# Recognizing a loop phenylalanine and its surroundings on a putative ester cyclase

A phenylalanine projected from a loop of the target, a putative ester cyclase from Chitinophagaceae, close enough to the starting minibinder to meet both of its interface helices. The target's sequence may represent just one domain of the protein.

Target: MSINSNKEVVARFNREVIAGKNLQSFDALMAPDFVNHSAPPGVSPAADGMIAFLQNVLWKAFSDIRIDILDQVGEGEKISTRKNVSGVHVGEFFGIPATNKRINIEMLEIVTVQNGQYLEHWSIWNYLKVMAQVRS

Starting design: DVKIRYMIHFIEQIVEELKSKLDEGNPDNPREFIELLKLLKKMIKTLMKMAKGLDEEERKKVKKIVKKIMEQIFELMEKFEKMAN

Modelled complex:
């Protein structure tokens, strides 16, 4: 029962928060003690670090963000998701001015979901492959 | 500043990737190696521009990090030139 419900929590976060920019959904889907284990040094691993990345980096650099969930597997409270995040490069992204190209960010992530909320997050993505798209 | 921290993180990862490629021998694609160095220099220029908006203490921390990164880039350029000749 809870694995399918936990998959839907991840799907809601991607649809409503990352793509939809719904801050009410962000607040509802994040546990008060959330930890992003993939936060860089000096970035808050709590929810405020994640929303700061969305607001100051992702949503500034890209428009028309779309999420394709390609695969999901679950065990216990953990959901592993393979996804593609795409958007139009309309703003500065780490020193590269807007190219107006649609780019793709392939990601793998693991989320621990408890009580319908994100408790823990790990992610990995290939930043060089993303940078190659904005250069070409 | 979240954007500055992410930029430092990506710069450091690109530097480590270039080091690894040179430690394995000649780069597979010399043009790609040079283009990555150009990207690093552009990212560092942008980072220093963004750092001007920080208070003095944070700006000093960013400048120290950049100084170390620039030394690493200089060493990578010298090693690459020797291997390419």
């Amino acid at each position: 029962m809870s694995i399918n419900s936990n998959k839907e929590v991840v799907a809601r976060f991607n649809r409503e928060v990352i793509a939809g920019k719904n801050l009410q959904s962000f607040d509802a889907l994040m546990a008060p003690d959330f930890v992003n284990h993939s936060a860089p040094p000096g970035v808050s691993p709590a929810a405020d670090g994640m929303i700061a990345f969305l607001q100051n980096v992702l949503w500034k650099a890209f428009s028309d963000i779309r999420i394709d969930i390609l695969d999901q597997v679950g065990e216990g409270e953990k959901i592993s998701t393979r996804k593609n995040v795409s958007g139009v490069h309309v703003g500065e992204f780490f020193g590269i001015p807007a190219t107006n190209k649609r780019i793709n960010i392939e990601m793998l992530e693991i989320v621990t979901v408890q009580n319908g909320q994100y408790l823990e997050h790990w992610s990995i993505w290939n930043y060089l492959k993303v940078m190659a798209q904005v250069r070409s | 500043d979240v954007k500055i921290r992410y930029m430092i993180h990506f710069i450091e990862q690109i530097v480590e990737e270039l080091k690894s490629k040179l430690d394995e021998g000649n780069p597979d694609n010399p043009r790609e190696f040079i283009e990555l160095l150009k990207l690093l220099k552009k990212m560092i220029k942008t980072l220093m521009k963004m750092a001007k908006g920080l208070d003095e203490e944070e700006r000093k921390k960013v400048k120290k990090i950049v100084k170390k990164i620039m030394e690493q880039i200089f060493e990578l350029m010298e090693k690459f030139e020797k291997m390419a000749n």

That phenylalanine, target F94, met Y6, M7 and F10 from the binder's first helix and M43 from its second. On one side lay a target loop carrying P40 to V43, along with the helical residues A52, F53 and V57. On the other lay W125 and a helical stretch running from Y127 to R135.

Structures and outcomes alike were computed, with each mutation judged from a predicted interface rather than by experiment. Every design was made from, and compared with, the best one so far, called the working design. All mutations were in the binder.

## 1. L39→D

L39→D, in the second helix, left predicted affinity about the same and was not kept. The leucine had rested against target I96 and M131. Aspartate gave up I96 but formed a salt bridge with target R135, which binder E35 now also touched. The charge pairing may have made up for the lost nonpolar contact.

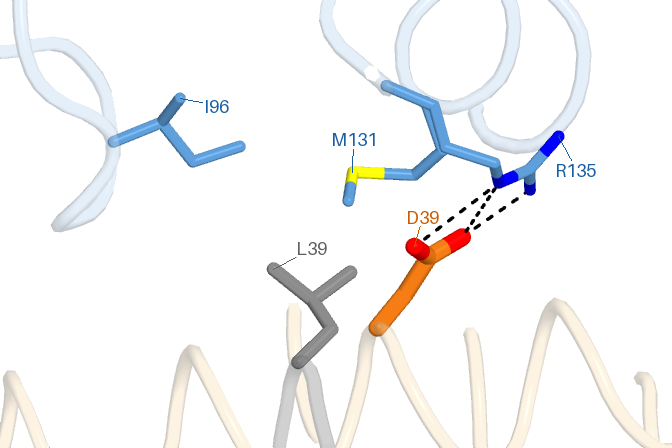
L39→D with target I96, M131 and R135, showing the old side chain in gray, the new one in orange and the target's residues in blue. Only one of the repeated predictions is pictured each time, with dashes for its possible hydrogen bonds; only those that persist from model to model count as bonds in the text.

## 2. F10→Y/E35→D

Predicted binding was essentially unchanged by F10→Y/E35→D, and neither mutation was retained. Tyrosine preserved the phenylalanine's contacts with target F94, W125 and Y127 and added a hydrogen bond to W125, while binder Q13 lost touch with Y127. In the second helix, either acid only grazed target R135. A hydroxyl must shed water to enter an interface, which may explain why the new bond brought no evident gain.

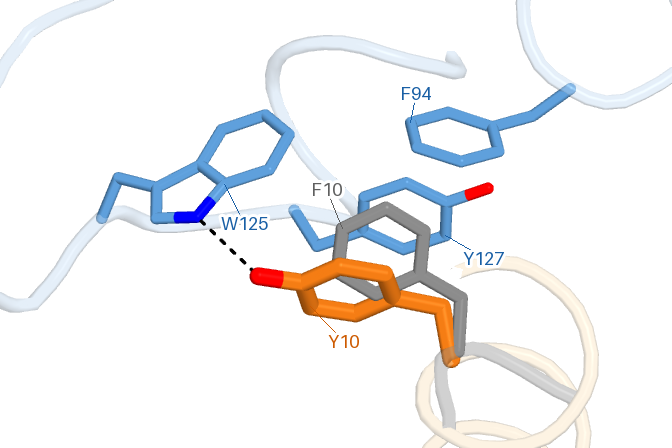
F10→Y with target F94, W125 and Y127.

## 3. Y6→G

Y6→G was predicted to impair binding severely and was discarded. From the first helix, the tyrosine had spanned target P40, V43, F53 and F94. Glycine lost F53 and scarcely reached the others. Removing the side chain probably left a nonpolar hollow unfilled, and glycine's flexibility may also have weakened the helix.

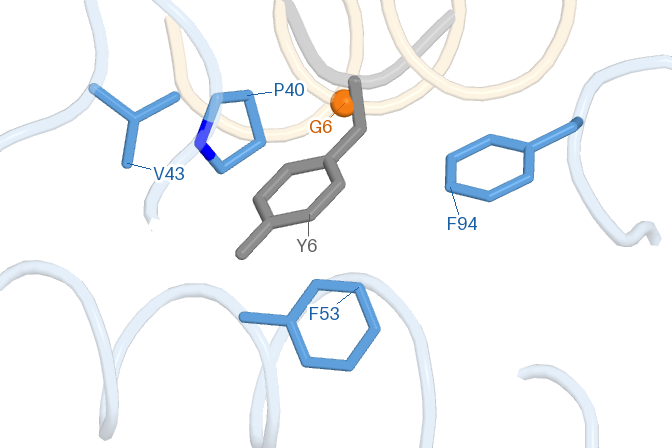
Y6→G with target P40, V43, F53 and F94.

## 4. Y6→L/F10→H

The design carrying Y6→L/F10→H ranked far lower and was dropped. Both original rings had lain against target F94, with Y6 extending toward F53 and F10 toward W125 and Y127. The mutant could not be placed reliably on the target, so its contacts were unknown. A shorter, branched leucine and a more polar histidine might each have suited this hydrophobic surface poorly, but their effects could not be separated.

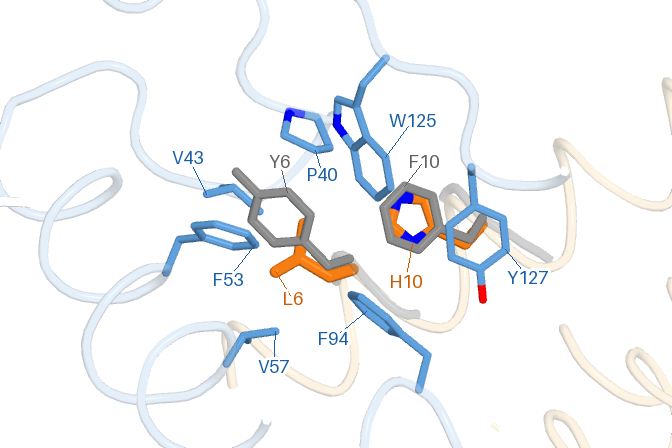
Y6→L/F10→H with target P40, V43, F53, V57, F94, W125 and Y127.

## 5. K3→G/M7→L

With K3→G/M7→L, both early in the first helix, predicted affinity decreased, and the starting sequence remained the working design. The lysine had touched target V57 and formed a salt bridge with E92, and glycine could sustain neither interaction. Leucine at position 7 still met target F94, as methionine had. The lost lysine contacts, a looser helix or the leucine's different shape could each have contributed.

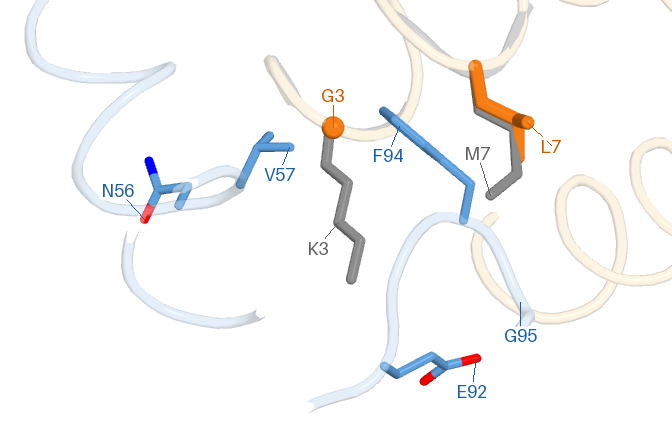
K3→G/M7→L with target N56, V57, E92, F94 and G95.

## 6. F33→Y

F33→Y, in the second helix, was predicted to improve binding and gave the new working design. Neither ring made a consistent contact with the target. The changes appeared elsewhere: binder L36 reached target M131 and R135, binder M43 reached I96, and binder K3 left V57. The added hydroxyl may have altered how the second helix settled, though no direct contact explained the gain.

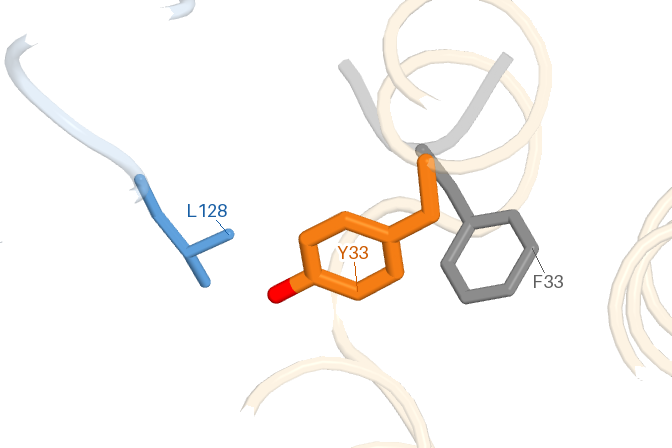
F33→Y with target L128, the old binder laid onto the new pose.

## 7. Y6→M

Y6→M ranked level with the working design and was set aside. Methionine kept the tyrosine's contacts with target V43, F53 and F94 and exchanged P40 for A52. Farther along the helix, binder F10 traded target V130 for F93, and binder E17 gained a hydrogen bond to the backbone of Y127, while binder V2 and R5 lost contacts. A long, flexible, nonpolar chain could apparently stand in for the ring.

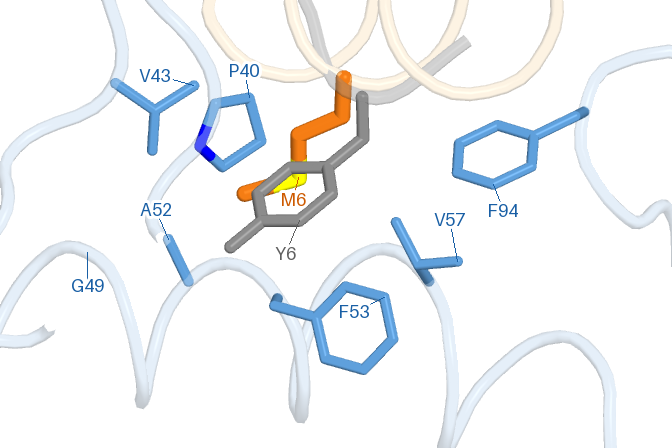
Y6→M with target P40, V43, G49, A52, F53, V57 and F94.

## 8. Y6→F/E17→L

Y6→F/E17→L made little difference to predicted affinity and was not adopted. Phenylalanine retained the tyrosine's partners and added target A52 and V57, again suggesting that the hydroxyl was dispensable. Leucine at position 17 kept target Y127 but lost L128, as did binder L18 and K21 nearby. Gains at one end of the first helix may have offset losses at the other.

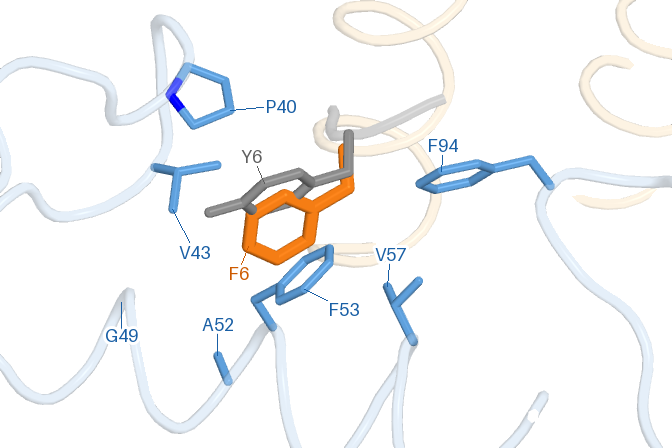
Y6→F with target P40, V43, G49, A52, F53, V57 and F94.

## 9. M43→F

Predicted affinity decreased sharply with M43→F, so methionine stayed. It had reached from the second helix to target F94, I96 and M131. Phenylalanine kept I96 and M131 but lost F94, and binder F10 parted from target W125. The rigid ring probably could not follow the contours that methionine did, and so disturbed the neighboring packing.

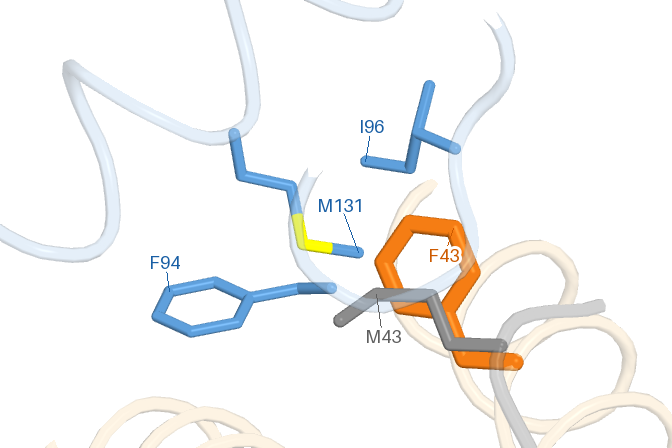
M43→F with target F94, I96 and M131.

## 10. K21→M/E32→I

K21→M/E32→I produced a poorer predicted binder, which was rejected. Methionine at position 21 leaned on target L128, as the lysine had. In the second helix, glutamate had brushed target A132 and R135, whereas isoleucine brushed only R135. These small differences did not explain the decline, although removing an acid near the arginine may have cost some electrostatic attraction.

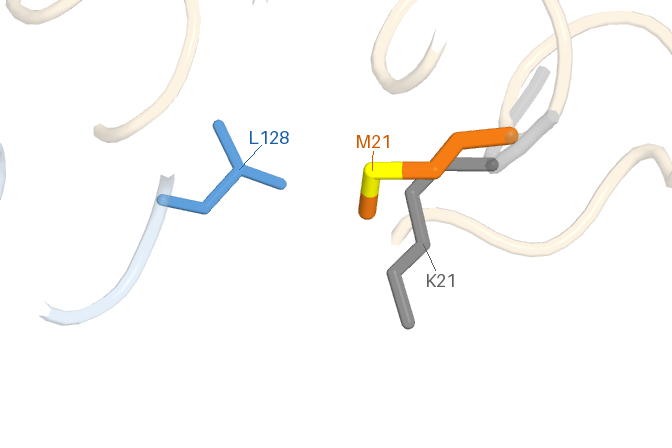
K21→M with target L128.

## 11. Y6→M/L36→I

Y6→M/L36→I was predicted to boost binding, and both mutations entered the working design. Methionine again contacted target V43, A52, F53 and F94, and binder E17 again bonded to the backbone of Y127. In the second helix, isoleucine kept the leucine's contact with target M131 but exchanged R135 for L128, a better match for a nonpolar side chain. Since Y6→M alone had been neutral in design 7, the gain pointed to L36→I, either by itself or in concert with the methionine.

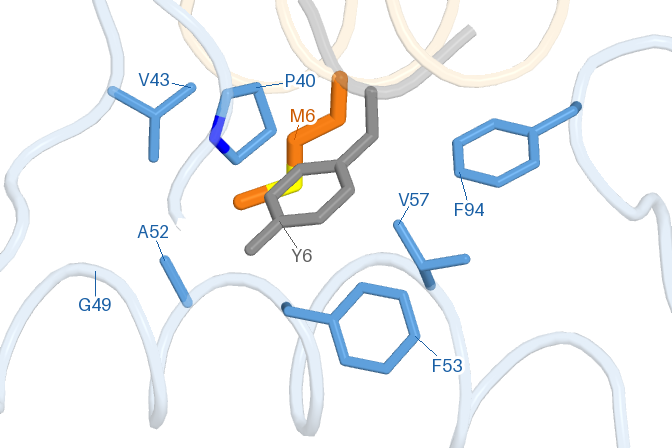
Y6→M with target P40, V43, G49, A52, F53, V57 and F94.

## 12. Q13→K

Predicted affinity held steady with Q13→K, which was not carried forward. Both side chains extended from the first helix to lie against target Y127. The contact probably depended on the methylene groups they shared more than on an amide or a charge at the tip.

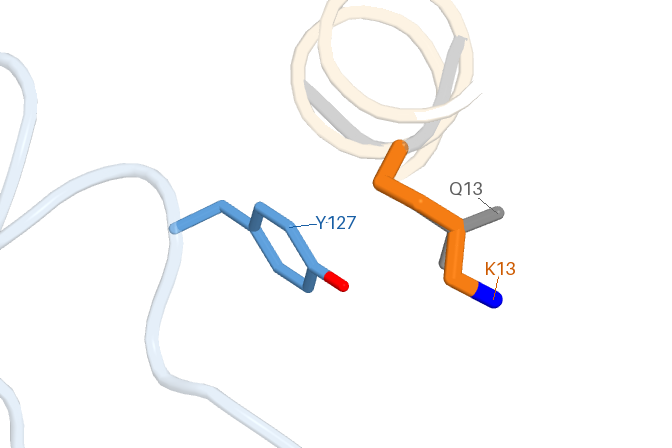
Q13→K with target Y127.

## 13. H9→I/F10→L

H9→I/F10→L, at adjacent positions in the first helix, was predicted to diminish binding greatly and was abandoned. Isoleucine met target P41 where histidine had met P40. Leucine kept target F94, W125 and Y127 but fell short of F93 and M131, and binder E17 lost its hydrogen bonds to the target backbone. Loss of the broad phenyl ring was a plausible cause, though the change at position 9 could have shared the blame.

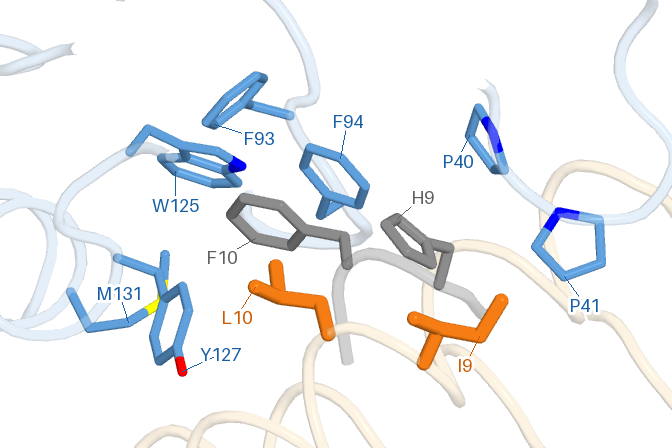
H9→I/F10→L with target P40, P41, F93, F94, W125, Y127 and M131.

## 14. F10→P

F10→P ranked lower, and the phenylalanine was retained. Proline touched target F94 and Y127 but lost F93, W125 and M131. The binder also shifted on the target, separating its M6 from F94 and its E17 from Y127. Proline is small and cannot donate a helical backbone hydrogen bond, so it probably both emptied the site and distorted the helix.

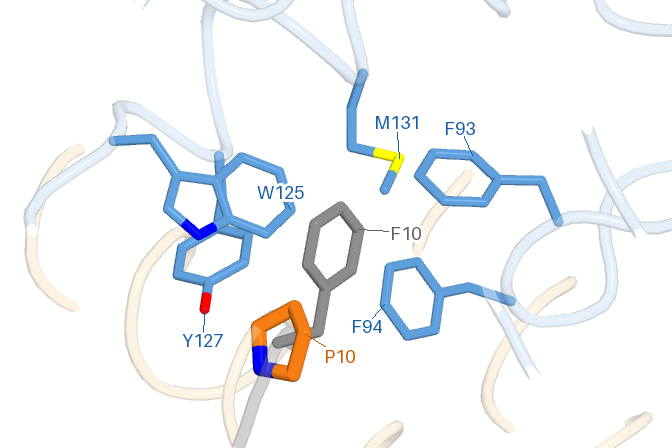
F10→P with target F93, F94, W125, Y127 and M131.

## 15. E17→T

E17→T was about neutral for predicted binding and was passed over. The glutamate had lain against target Y127 and L128 and hydrogen-bonded to their backbone at the start of a helix, a natural place for a carboxylate. Threonine kept only the side-on contact with L128, while binder H9 gained target P41 and binder Y33 gained L128. Either the hydrogen bonds contributed little or these new contacts compensated.

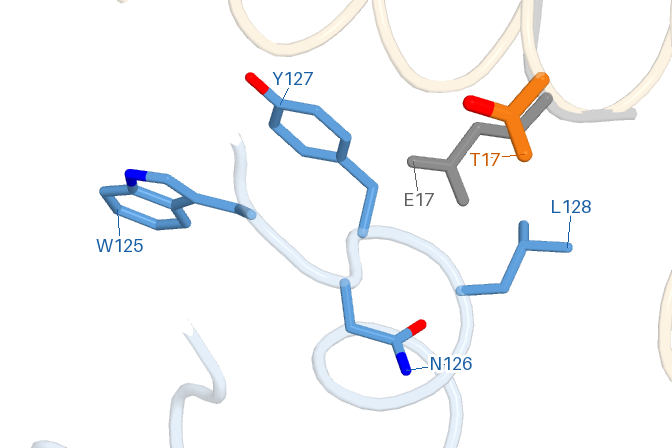
E17→T with target W125, N126, Y127 and L128.

## 16. I14→V

Predicted affinity increased with I14→V, and this became the working design. Isoleucine had touched target M131, and the smaller valine reached Y127 as well. Along the same helix, binder H9 gained target P41, F10 gained V130 and E17 gained N126. Removing one methyl group seemingly let the first helix settle closer to the target.

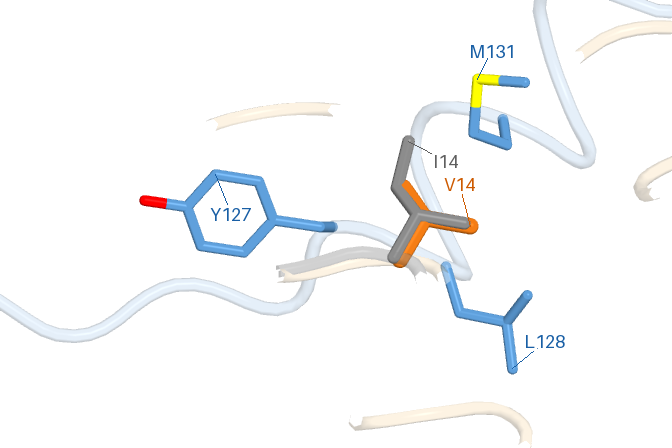
I14→V with target Y127, L128 and M131.

## 17. R5→Y/Q13→K

R5→Y/Q13→K, both in the first helix, was a comparable predicted binder and left the working design in place. Tyrosine stayed against target G42 but lacked the arginine's hydrogen bond to its backbone. Lysine met target Y127 as before, while the binder's contacts with P41, N126 and V134 lapsed. With Q13→K already neutral in design 12, the arginine's bond appeared dispensable.

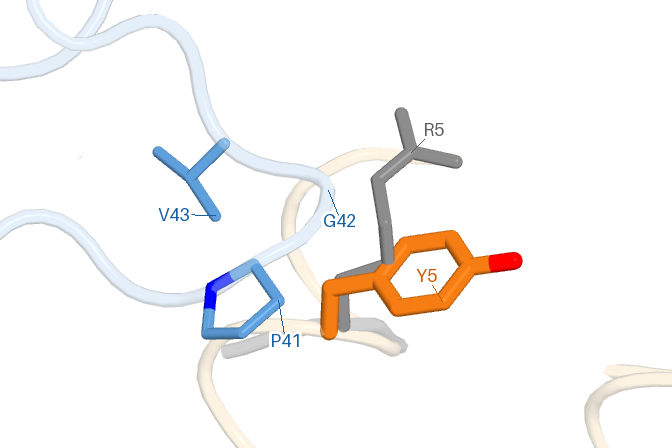
R5→Y with target P41, G42 and V43.

## 18. K3→M

K3→M neither raised nor lowered predicted affinity appreciably and was not taken up. By this stage the lysine only skimmed target N56 and F94. Methionine settled against target V57 and F94, and binder H9 gained a hydrogen bond to Y127. The nonpolar chain suited those neighbors, but extra contact near the end of the helix seemed to count for little.

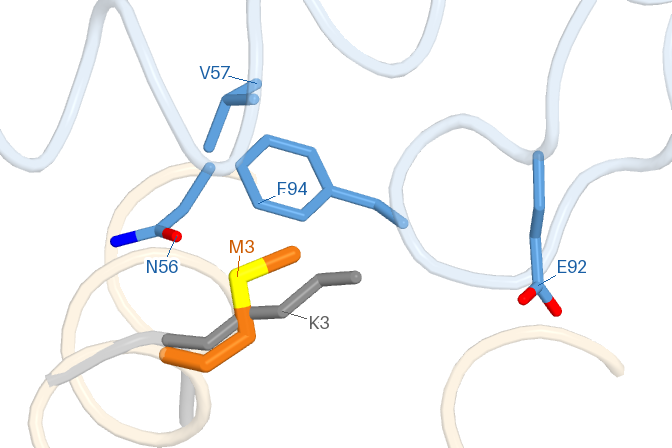
K3→M with target N56, V57, E92 and F94.

## What the predictions favored

The best design overall was design 16, which carried Y6→M/I14→V/F33→Y/L36→I. It was a far better predicted binder than the starting sequence, and its interface was modelled with confidence.

Final design: DVKIRMMIHFIEQVVEELKSKLDEGNPDNPREYIEILKLLKKMIKTLMKMAKGLDEEERKKVKKIVKKIMEQIFELMEKFEKMAN

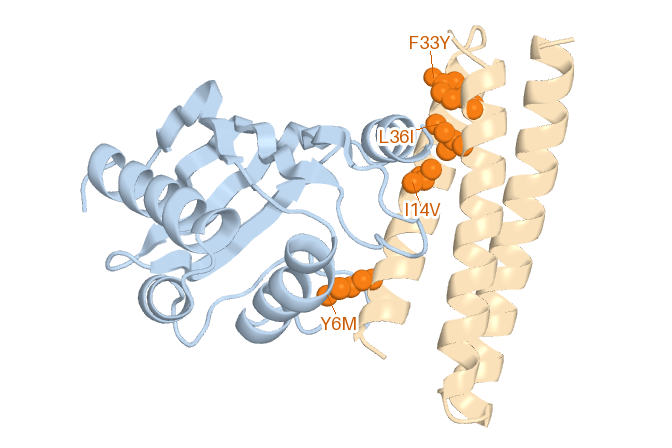
The final complex, with the target in pale blue, the binder in pale orange and the side chains that differ from the start as orange spheres.

The predictions favored a closely fitted hydrophobic core around target F94, Y127 and M131. Binder position 6 needed a sizable nonpolar side chain against target V43, F53 and F94, and tyrosine, methionine or phenylalanine served. Position 10 did best with a six-membered aromatic ring among target F94, W125 and Y127. Position 43 preferred flexible methionine to phenylalanine beside target I96 and M131.

Gains came from small adjustments near the target helix bearing L128 and M131: valine at binder position 14, tyrosine at 33, and isoleucine at 36 in the company of M6. Binder positions 3, 5, 13, 17 and 39 accepted changes in chemistry, and designs with added salt bridges or hydrogen bonds did not necessarily rank higher.

The predictions argued against glycine at binder position 6, proline at 10 and phenylalanine at 43. On the less direct evidence of paired mutations, they also disfavored leucine or histidine at 10, glycine at 3 together with leucine at 7, and nonpolar replacements for both K21 and E32.